Fitting a nanobody to the surface of a helix-turn-helix protein

A protein surface that mixes leucines with charged side chains poses two chemical problems at once. Nonpolar groups are best shielded from water, while charged and polar groups need either water or a suitable partner. The site studied here, formed by helices and adjoining loops of a helix-turn-helix protein from an unclassified member of the Dolichocephalovirinae, was such a surface. All structures were computed, and every statement about binding is a prediction drawn from a modelled interface, with nothing measured.

The target sequence, which may be one domain of the protein, was: MPRPIDQRVSDHVGAVVAETREKRGLSRAELARGMGISEVAMHHYEKGNRRITVDNLFTLASLLGKPVSHFYKGLEIEGPAALTPAPRAKVKTSA

The starting binder, a nanobody of 113 residues, was: QVQLQESGGGLVQAGGSLRLSCAASGNIIRFNAMGWYRQAPGKEREFVAAISVDDTIVYADSVKGRFTISRDNAKNTVYLQMNSLKPEDTAVYYCASLNNDYWGQGTQVTVSS

Modelled complex:
């Protein structure tokens, strides 16, 4: 069962990884090699196309010199209702 | 204030070796990702190597296989072993603490042909 929050989180974390890597002067290929993954896999992490495992996120944070929380800054965690459809108010405006 | 001090630079012939040291004030080597950067005359500073707190290591492509970064937490020191040196490795080498962007003053490495 897909979880919409996963894609939003993956997009955000991936973008922050890319920005932080660029500020450190590392190419995608160089960081990928340090991680033990392919450059293609690293690209997919940065684009949010692949979920970053907790182990890989820890290693990324450690290598880039950032707390793990850095990669979540600005990302909001919605309450339980965020996973259910909004009340029908918007849908019923035409009815 | 945290201070980083590089040492071990000098003049060496091509094919030779040097070992750079980066001594830190405070207890930062143990808890921070540490990096080596270099800047040749007329060029931008470029990444050389980094080591994370858990010893994950990244090298620039230009030095992979020739340089080795290591850390001695007890001595609060990071090392860069540079083997098979080439004239293009000539630069000022800087140690950095990546977590807080502290930089050393640099040490000159000159590789003669």

Residues are numbered sequentially along each chain, without an antibody numbering scheme. At the start, the binder's CDR2 and framework F47 lay over a patch that included target L26, L31 and L63. Binder D61 formed a salt bridge with target R33, while binder Y37, L98 and D101 gathered around target R24. Each mutant was made from the current lead, initially this starting design, and compared with it.

The first mutant carried S52T in CDR2, and its predicted affinity was lower. Binder S52 had rested against target S62 and L63, whereas the mutant could not be placed reliably on the target. Threonine keeps the hydroxyl but adds a methyl branch near the backbone, which may have been awkward to accommodate. The starting design remained the lead.

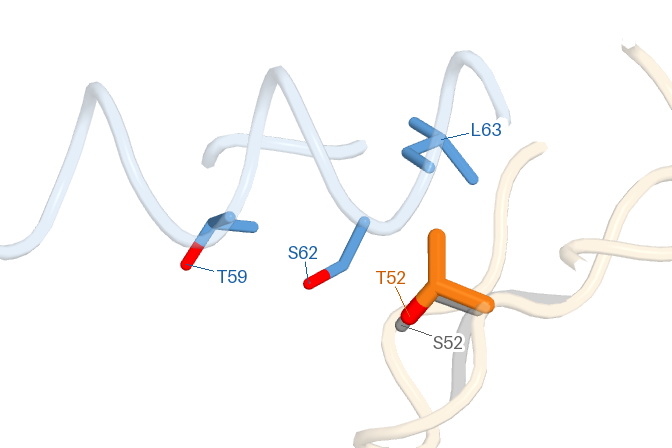
S52T laid onto the earlier design's pose near target T59, S62 and L63, with the old side chain gray, the new one orange and target residues blue. In every panel, a dashed line is a polar contact in that particular model; some don't hold up in repeat predictions, and the text doesn't count them.

With L98E+N99G in CDR3, computed binding went down. Binder L98 had leaned on target R24 and hydrogen-bonded to it through the backbone, and N99 had touched target G65. Glutamate beside arginine looks attractive on paper, but the pair also removed a nonpolar side chain and made the loop more flexible. No dependable binding arrangement emerged, and the mutant was dropped.

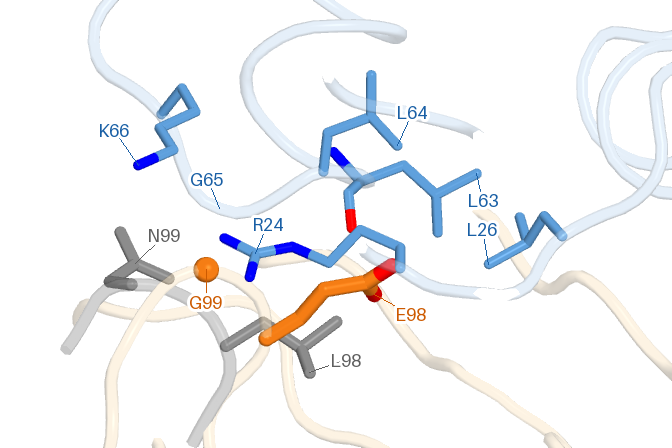
L98E+N99G laid onto the earlier pose, with target R24, L26 and L63 through K66.

The CDR2 replacement Y59F was predicted to impair binding and was not kept. Binder Y59 had only grazed target E30 and R33, yet removing its hydroxyl left the position of the nanobody uncertain. Such faint contacts did not explain the result.

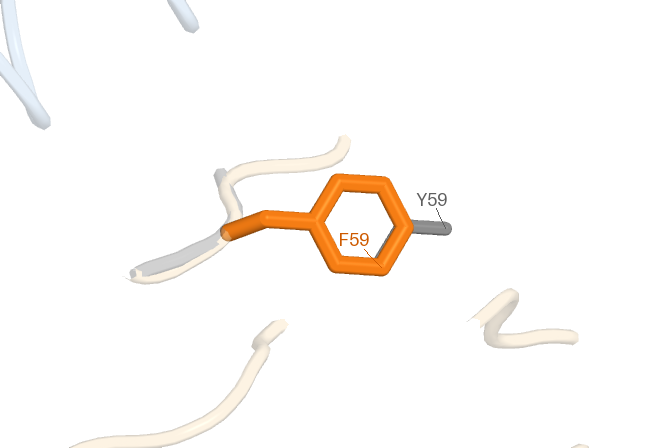
Y59F laid onto the earlier pose, with no target residue close enough to be drawn.

For T56S+I57L, both in CDR2, the modelled interface deteriorated. Binder T56 had sat against target T59, while I57 only brushed target G34. Serine offers less nonpolar surface than threonine, and leucine moves the branch of isoleucine outward. Either change could have contributed to the lack of a well-defined complex, and neither was retained.

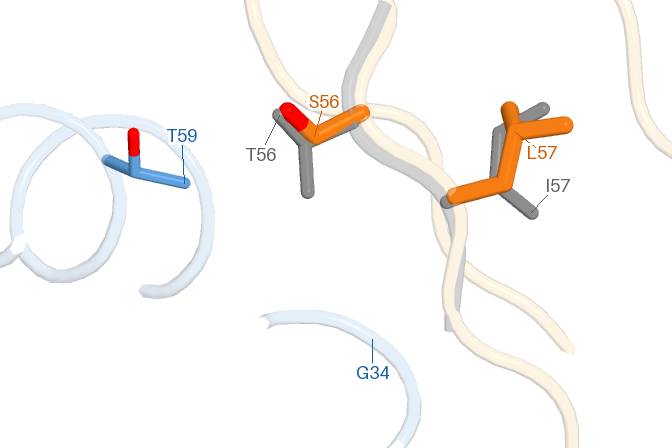
T56S+I57L laid onto the earlier pose, with target G34 and T59.

The CDR2 pair A50V+S52D lowered predicted affinity. Binder A50 had scarcely reached target L63, and S52 had contacted both S62 and L63. Aspartate would bring a charge close to that leucine, a plausible cost, although the effect of valine could not be separated from it. The mutant had no trustworthy bound structure and was set aside.

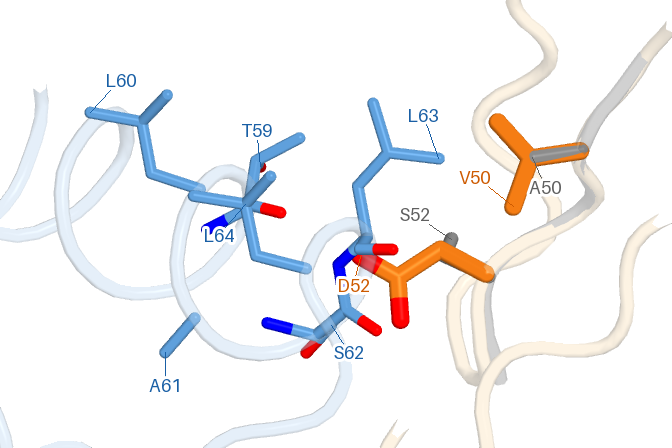
A50V+S52D laid onto the earlier pose, with target T59 through L64.

Combining T56Q in CDR2 with N99L in CDR3 sent computed binding down. A longer polar side chain took the place of the threonine against target T59, and a nonpolar one replaced the asparagine against target G65. The model no longer settled on a convincing complex, so the new contacts could not be judged. The lead was unchanged.

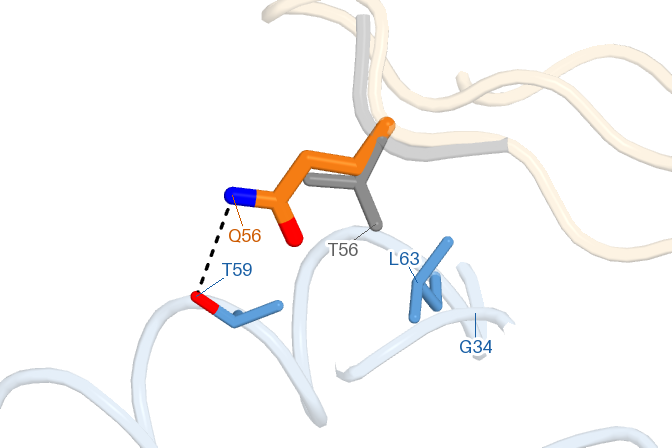
Close-up of T56Q with target G34, T59 and L63.

The CDR3 mutant L98F+D101S was predicted to impair binding. Both original residues had engaged target R24, L98 through close contact and a backbone hydrogen bond, and D101 through a salt bridge. Serine cannot supply that negative charge, and phenylalanine is bulkier than leucine, so there were two possible causes. The placement became unreliable and the pair was discarded.

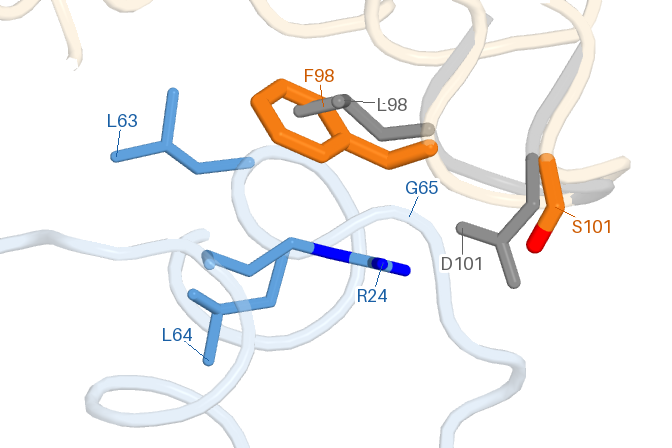
L98F+D101S laid onto the earlier pose, with target R24, L63, L64 and G65.

With T56M alone in CDR2, the modelled interface improved greatly. Binder T56 had contacted target T59, and methionine kept this contact while also reaching target L63. Its long, flexible, nonpolar side chain probably suited the methyl group of T59 and the edge of the leucine patch. This mutant became the current lead.

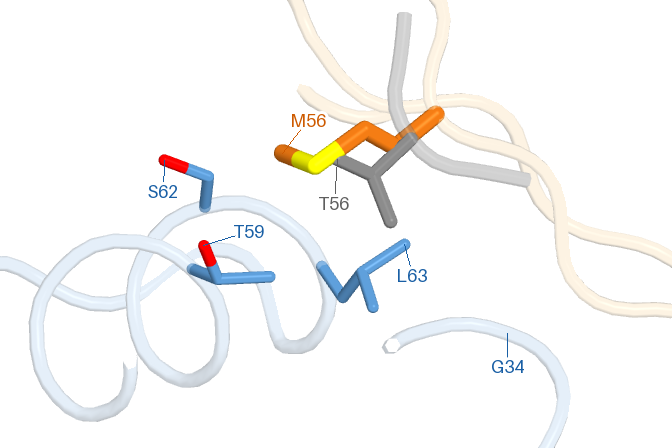
Close-up of T56M with target G34, T59, S62 and L63.

Next came A33V+I57D, in CDR1 and CDR2, and predicted affinity was much lower. Both original residues had been peripheral, binder A33 skimming target S62, L63 and G65, and I57 skimming target G34 and L63. Extra bulk at the first position or a charge at the second could have been responsible, but no credible complex was available to distinguish them. The T56M design stayed in the lead.

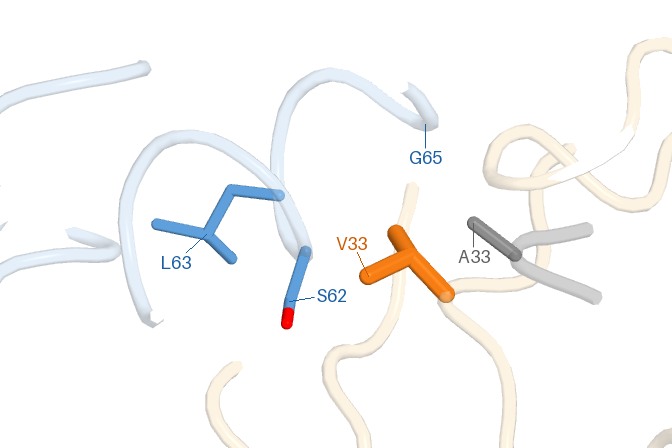
Close-up of A33V with target S62, L63 and G65.

For A50L+I57F in CDR2, computed binding went up. Binder A50 had made no consistent contact, but leucine reached target L26 and L63, and binder V58 regained a contact with target L31. F57, like the isoleucine before it, only brushed G34 and L63. The contacts suggested that L50 filled a nonpolar gap, though this mutant alone could not assign the credit. Both replacements were carried forward.

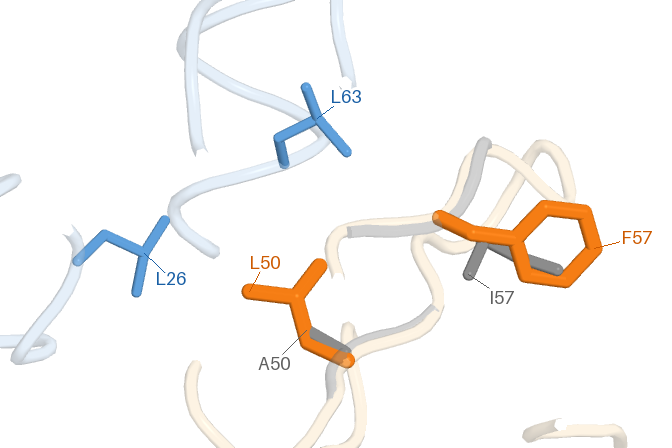
Close-up of A50L+I57F with target L26 and L63.

The replacement Y59K left predicted affinity about the same. In the current lead, binder Y59 made a backbone hydrogen bond to target R33, whereas K59 only lightly touched E30 and R33. Neither that bond nor the aromatic ring seemed essential in this background, which left the earlier result with phenylalanine unexplained. Tyrosine was kept.

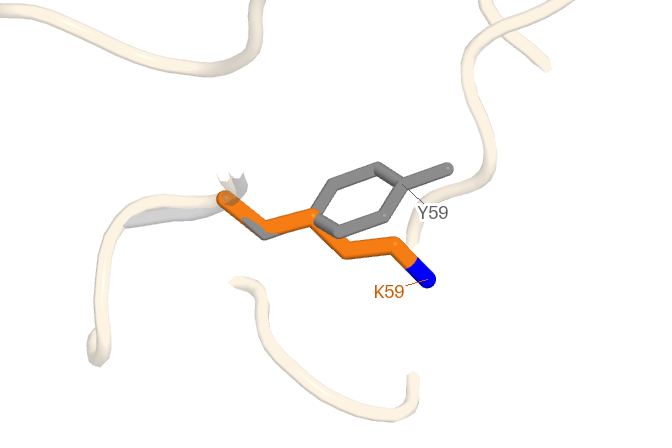
Close-up of Y59K, with no target residue near enough to appear.

With F57S, the modelled interface was essentially as good as before. Binder F57 had been in marginal contact with target G34 and L63, and serine kept only the faint approach to G34. Since the ring could be removed at little cost, A50L was the likelier source of the earlier gain. The lead retained F57.

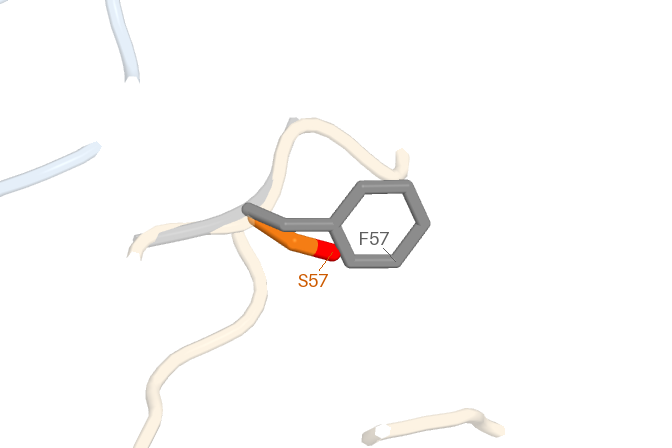
Close-up of F57S, without any target residue in drawing range.

The CDR2 mutant S52Y+V58N was predicted to impair binding severely. Binder V58 had nestled among target L26, E30, L31 and L63, and S52 had lain against S62 and L63. Asparagine would put a polar amide among the leucines, while tyrosine would demand far more room than serine. Either might have disrupted the fit. The bound arrangement became doubtful, and the mutant was rejected.

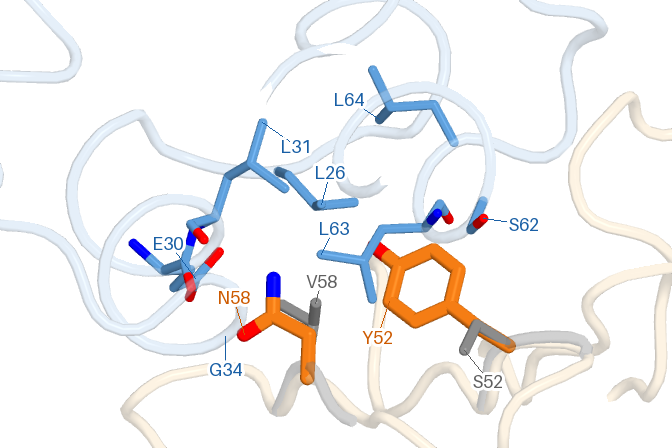
S52Y+V58N laid onto the earlier pose, with target residues including L26, E30, L31, S62 and L63.

After the single CDR3 replacement D101Q, computed binding went down sharply. Binder D101 had formed a salt bridge with target R24, and the glutamine mutant gave no reliable complex. Glutamine can form hydrogen bonds but is longer and uncharged, so the result suggested that a short acidic side chain mattered here. D101 stayed.

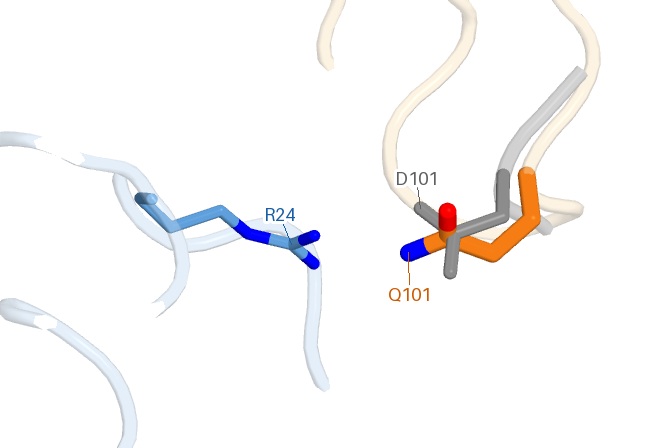
D101Q laid onto the earlier pose, with target R24.

For A33V+N99Y, in CDR1 and CDR3, predicted affinity was lower. Binder V33 now pressed on target G65, which alanine had only skimmed, and Y99 extended the G65 contact of asparagine to target K66. However, binder L50 and S52 lost contact with target L63, and V58 lost target L31. New contacts at the rim apparently came at the expense of the nonpolar centre, and the pair was not adopted.

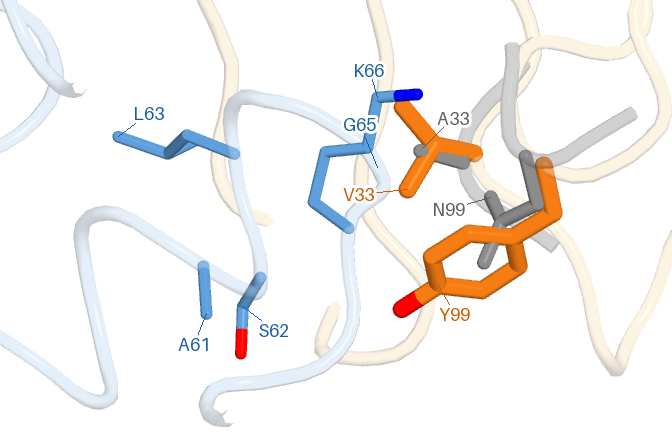
Close-up of A33V+N99Y with target A61, S62, L63, G65 and K66.

The modelled interface deteriorated greatly with L98P in CDR3. Binder L98 had lain along target R24 and made a backbone hydrogen bond to it. Proline shortens the reach of the side chain, lacks a backbone NH and restricts the shape of the loop, any of which could have disturbed that arrangement. The mutant could not be positioned with confidence, and leucine was retained.

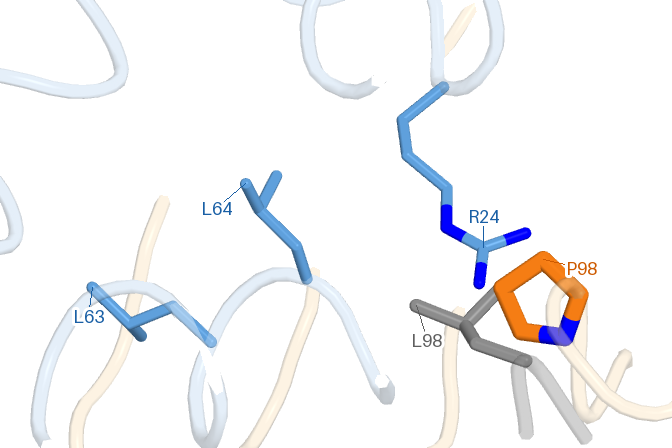
L98P laid onto the earlier pose, with target R24, L63 and L64.

With M56D, predicted affinity was far lower. Binder M56 had covered target T59 and L63, while aspartate contacted only L63. Binder V58 also lost target L31, and Y59 lost its backbone hydrogen bond to target R33. A short, charged group beside a leucine probably paid for shedding water without gaining a partner, consistent with the earlier preference for methionine. M56 was kept.

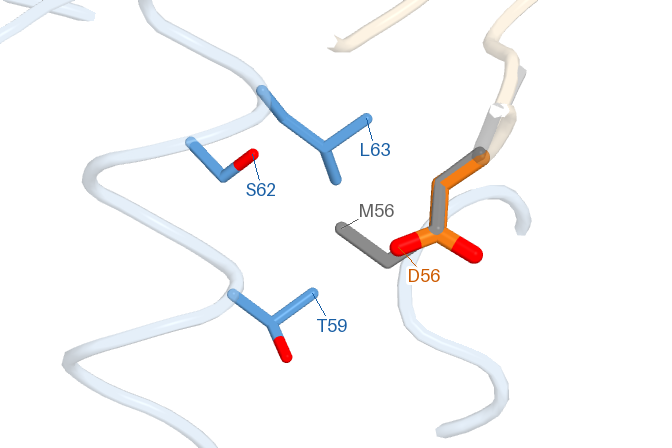
Close-up of M56D with target T59, S62 and L63.

The replacement S52N was predicted to improve binding. Asparagine preserved the contacts of serine with target S62 and L63 and added a hydrogen bond to S62. Its neutral amide seemed to offer the necessary reach without the early branch of threonine, the charge of aspartate or the bulk of tyrosine, although the last two had been tried only in pairs. This mutant became the current lead.

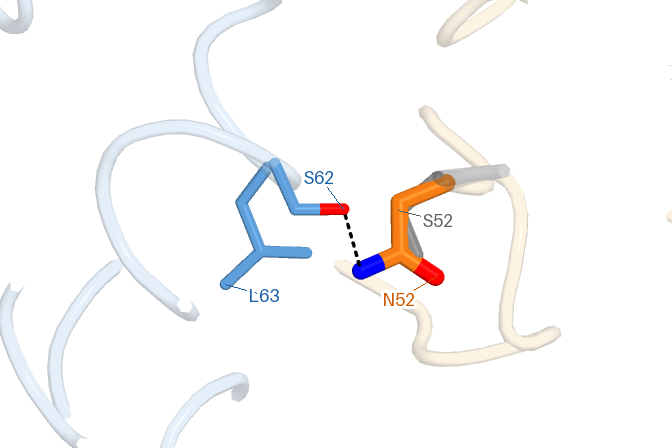
Close-up of S52N with target S62 and L63.

With A33V alone, computed binding was practically unchanged. Valine made firmer contact with target L63 and G65 than alanine had. Binder M56, which no longer touched L63 in the current lead, regained that contact, but L50 lost it, so the changes may have cancelled. This tolerance pointed toward I57D and N99Y as the more likely liabilities in the earlier pairs, although those had different backgrounds. Alanine was kept.

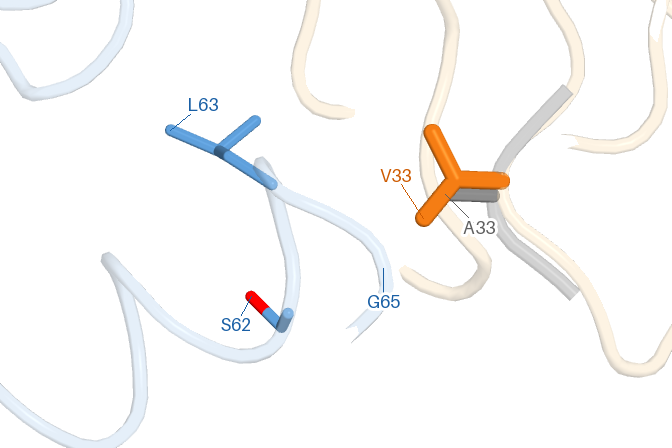
Close-up of A33V with target S62, L63 and G65.

The best design overall therefore carried A50L+S52N+T56M+I57F, all in CDR2. Its predicted affinity was much higher than that of the starting design, and its interface was modelled with confidence.

Its sequence was: QVQLQESGGGLVQAGGSLRLSCAASGNIIRFNAMGWYRQAPGKEREFVALINVDDMFVYADSVKGRFTISRDNAKNTVYLQMNSLKPEDTAVYYCASLNNDYWGQGTQVTVSS

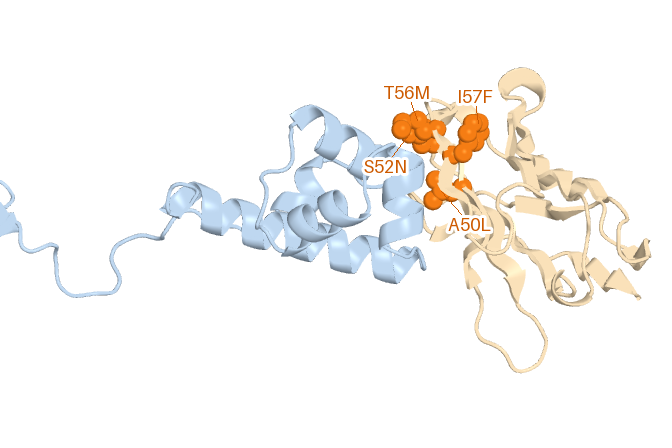
The whole final complex, with the target pale blue, the binder pale orange and side chains that differ from the start as orange spheres.

Taken together, the predictions favored nonpolar cover for the target's leucine patch. Binder F47, L50 and V58 supplied it over target L26, with L50 also reaching L63 and V58 reaching both L31 and L63. Binder position 56 did best with a long, nonpolar methionine against target T59, while position 52 did best with a neutral amide that could hydrogen-bond to target S62.

Around that centre, the predictions favored preserving the partners of the two target arginines. At R24 these were binder Y37, L98 and an acidic D101, although the D101 salt bridge was not among the contacts of the final model. At R33, binder D61 formed a salt bridge despite lying near target E30, and K64 made contact despite its like charge. Y37, F47, D61 and K64 were never varied, so their value rested on contacts alone. Positions 33, 57 and 59 tolerated some replacements, though not every mutant there fared equally well.

The changes that the predictions disfavored most clearly were aspartate at binder position 56, threonine at 52, proline at 98 and loss of the charge at 101, along with an unexplained penalty for phenylalanine at 59. Paired replacements also cautioned, less certainly, against polar or charged groups at 57 and 58 when they meant aspartate and asparagine respectively, and against bulk at 99 that might draw the binder away from the leucines.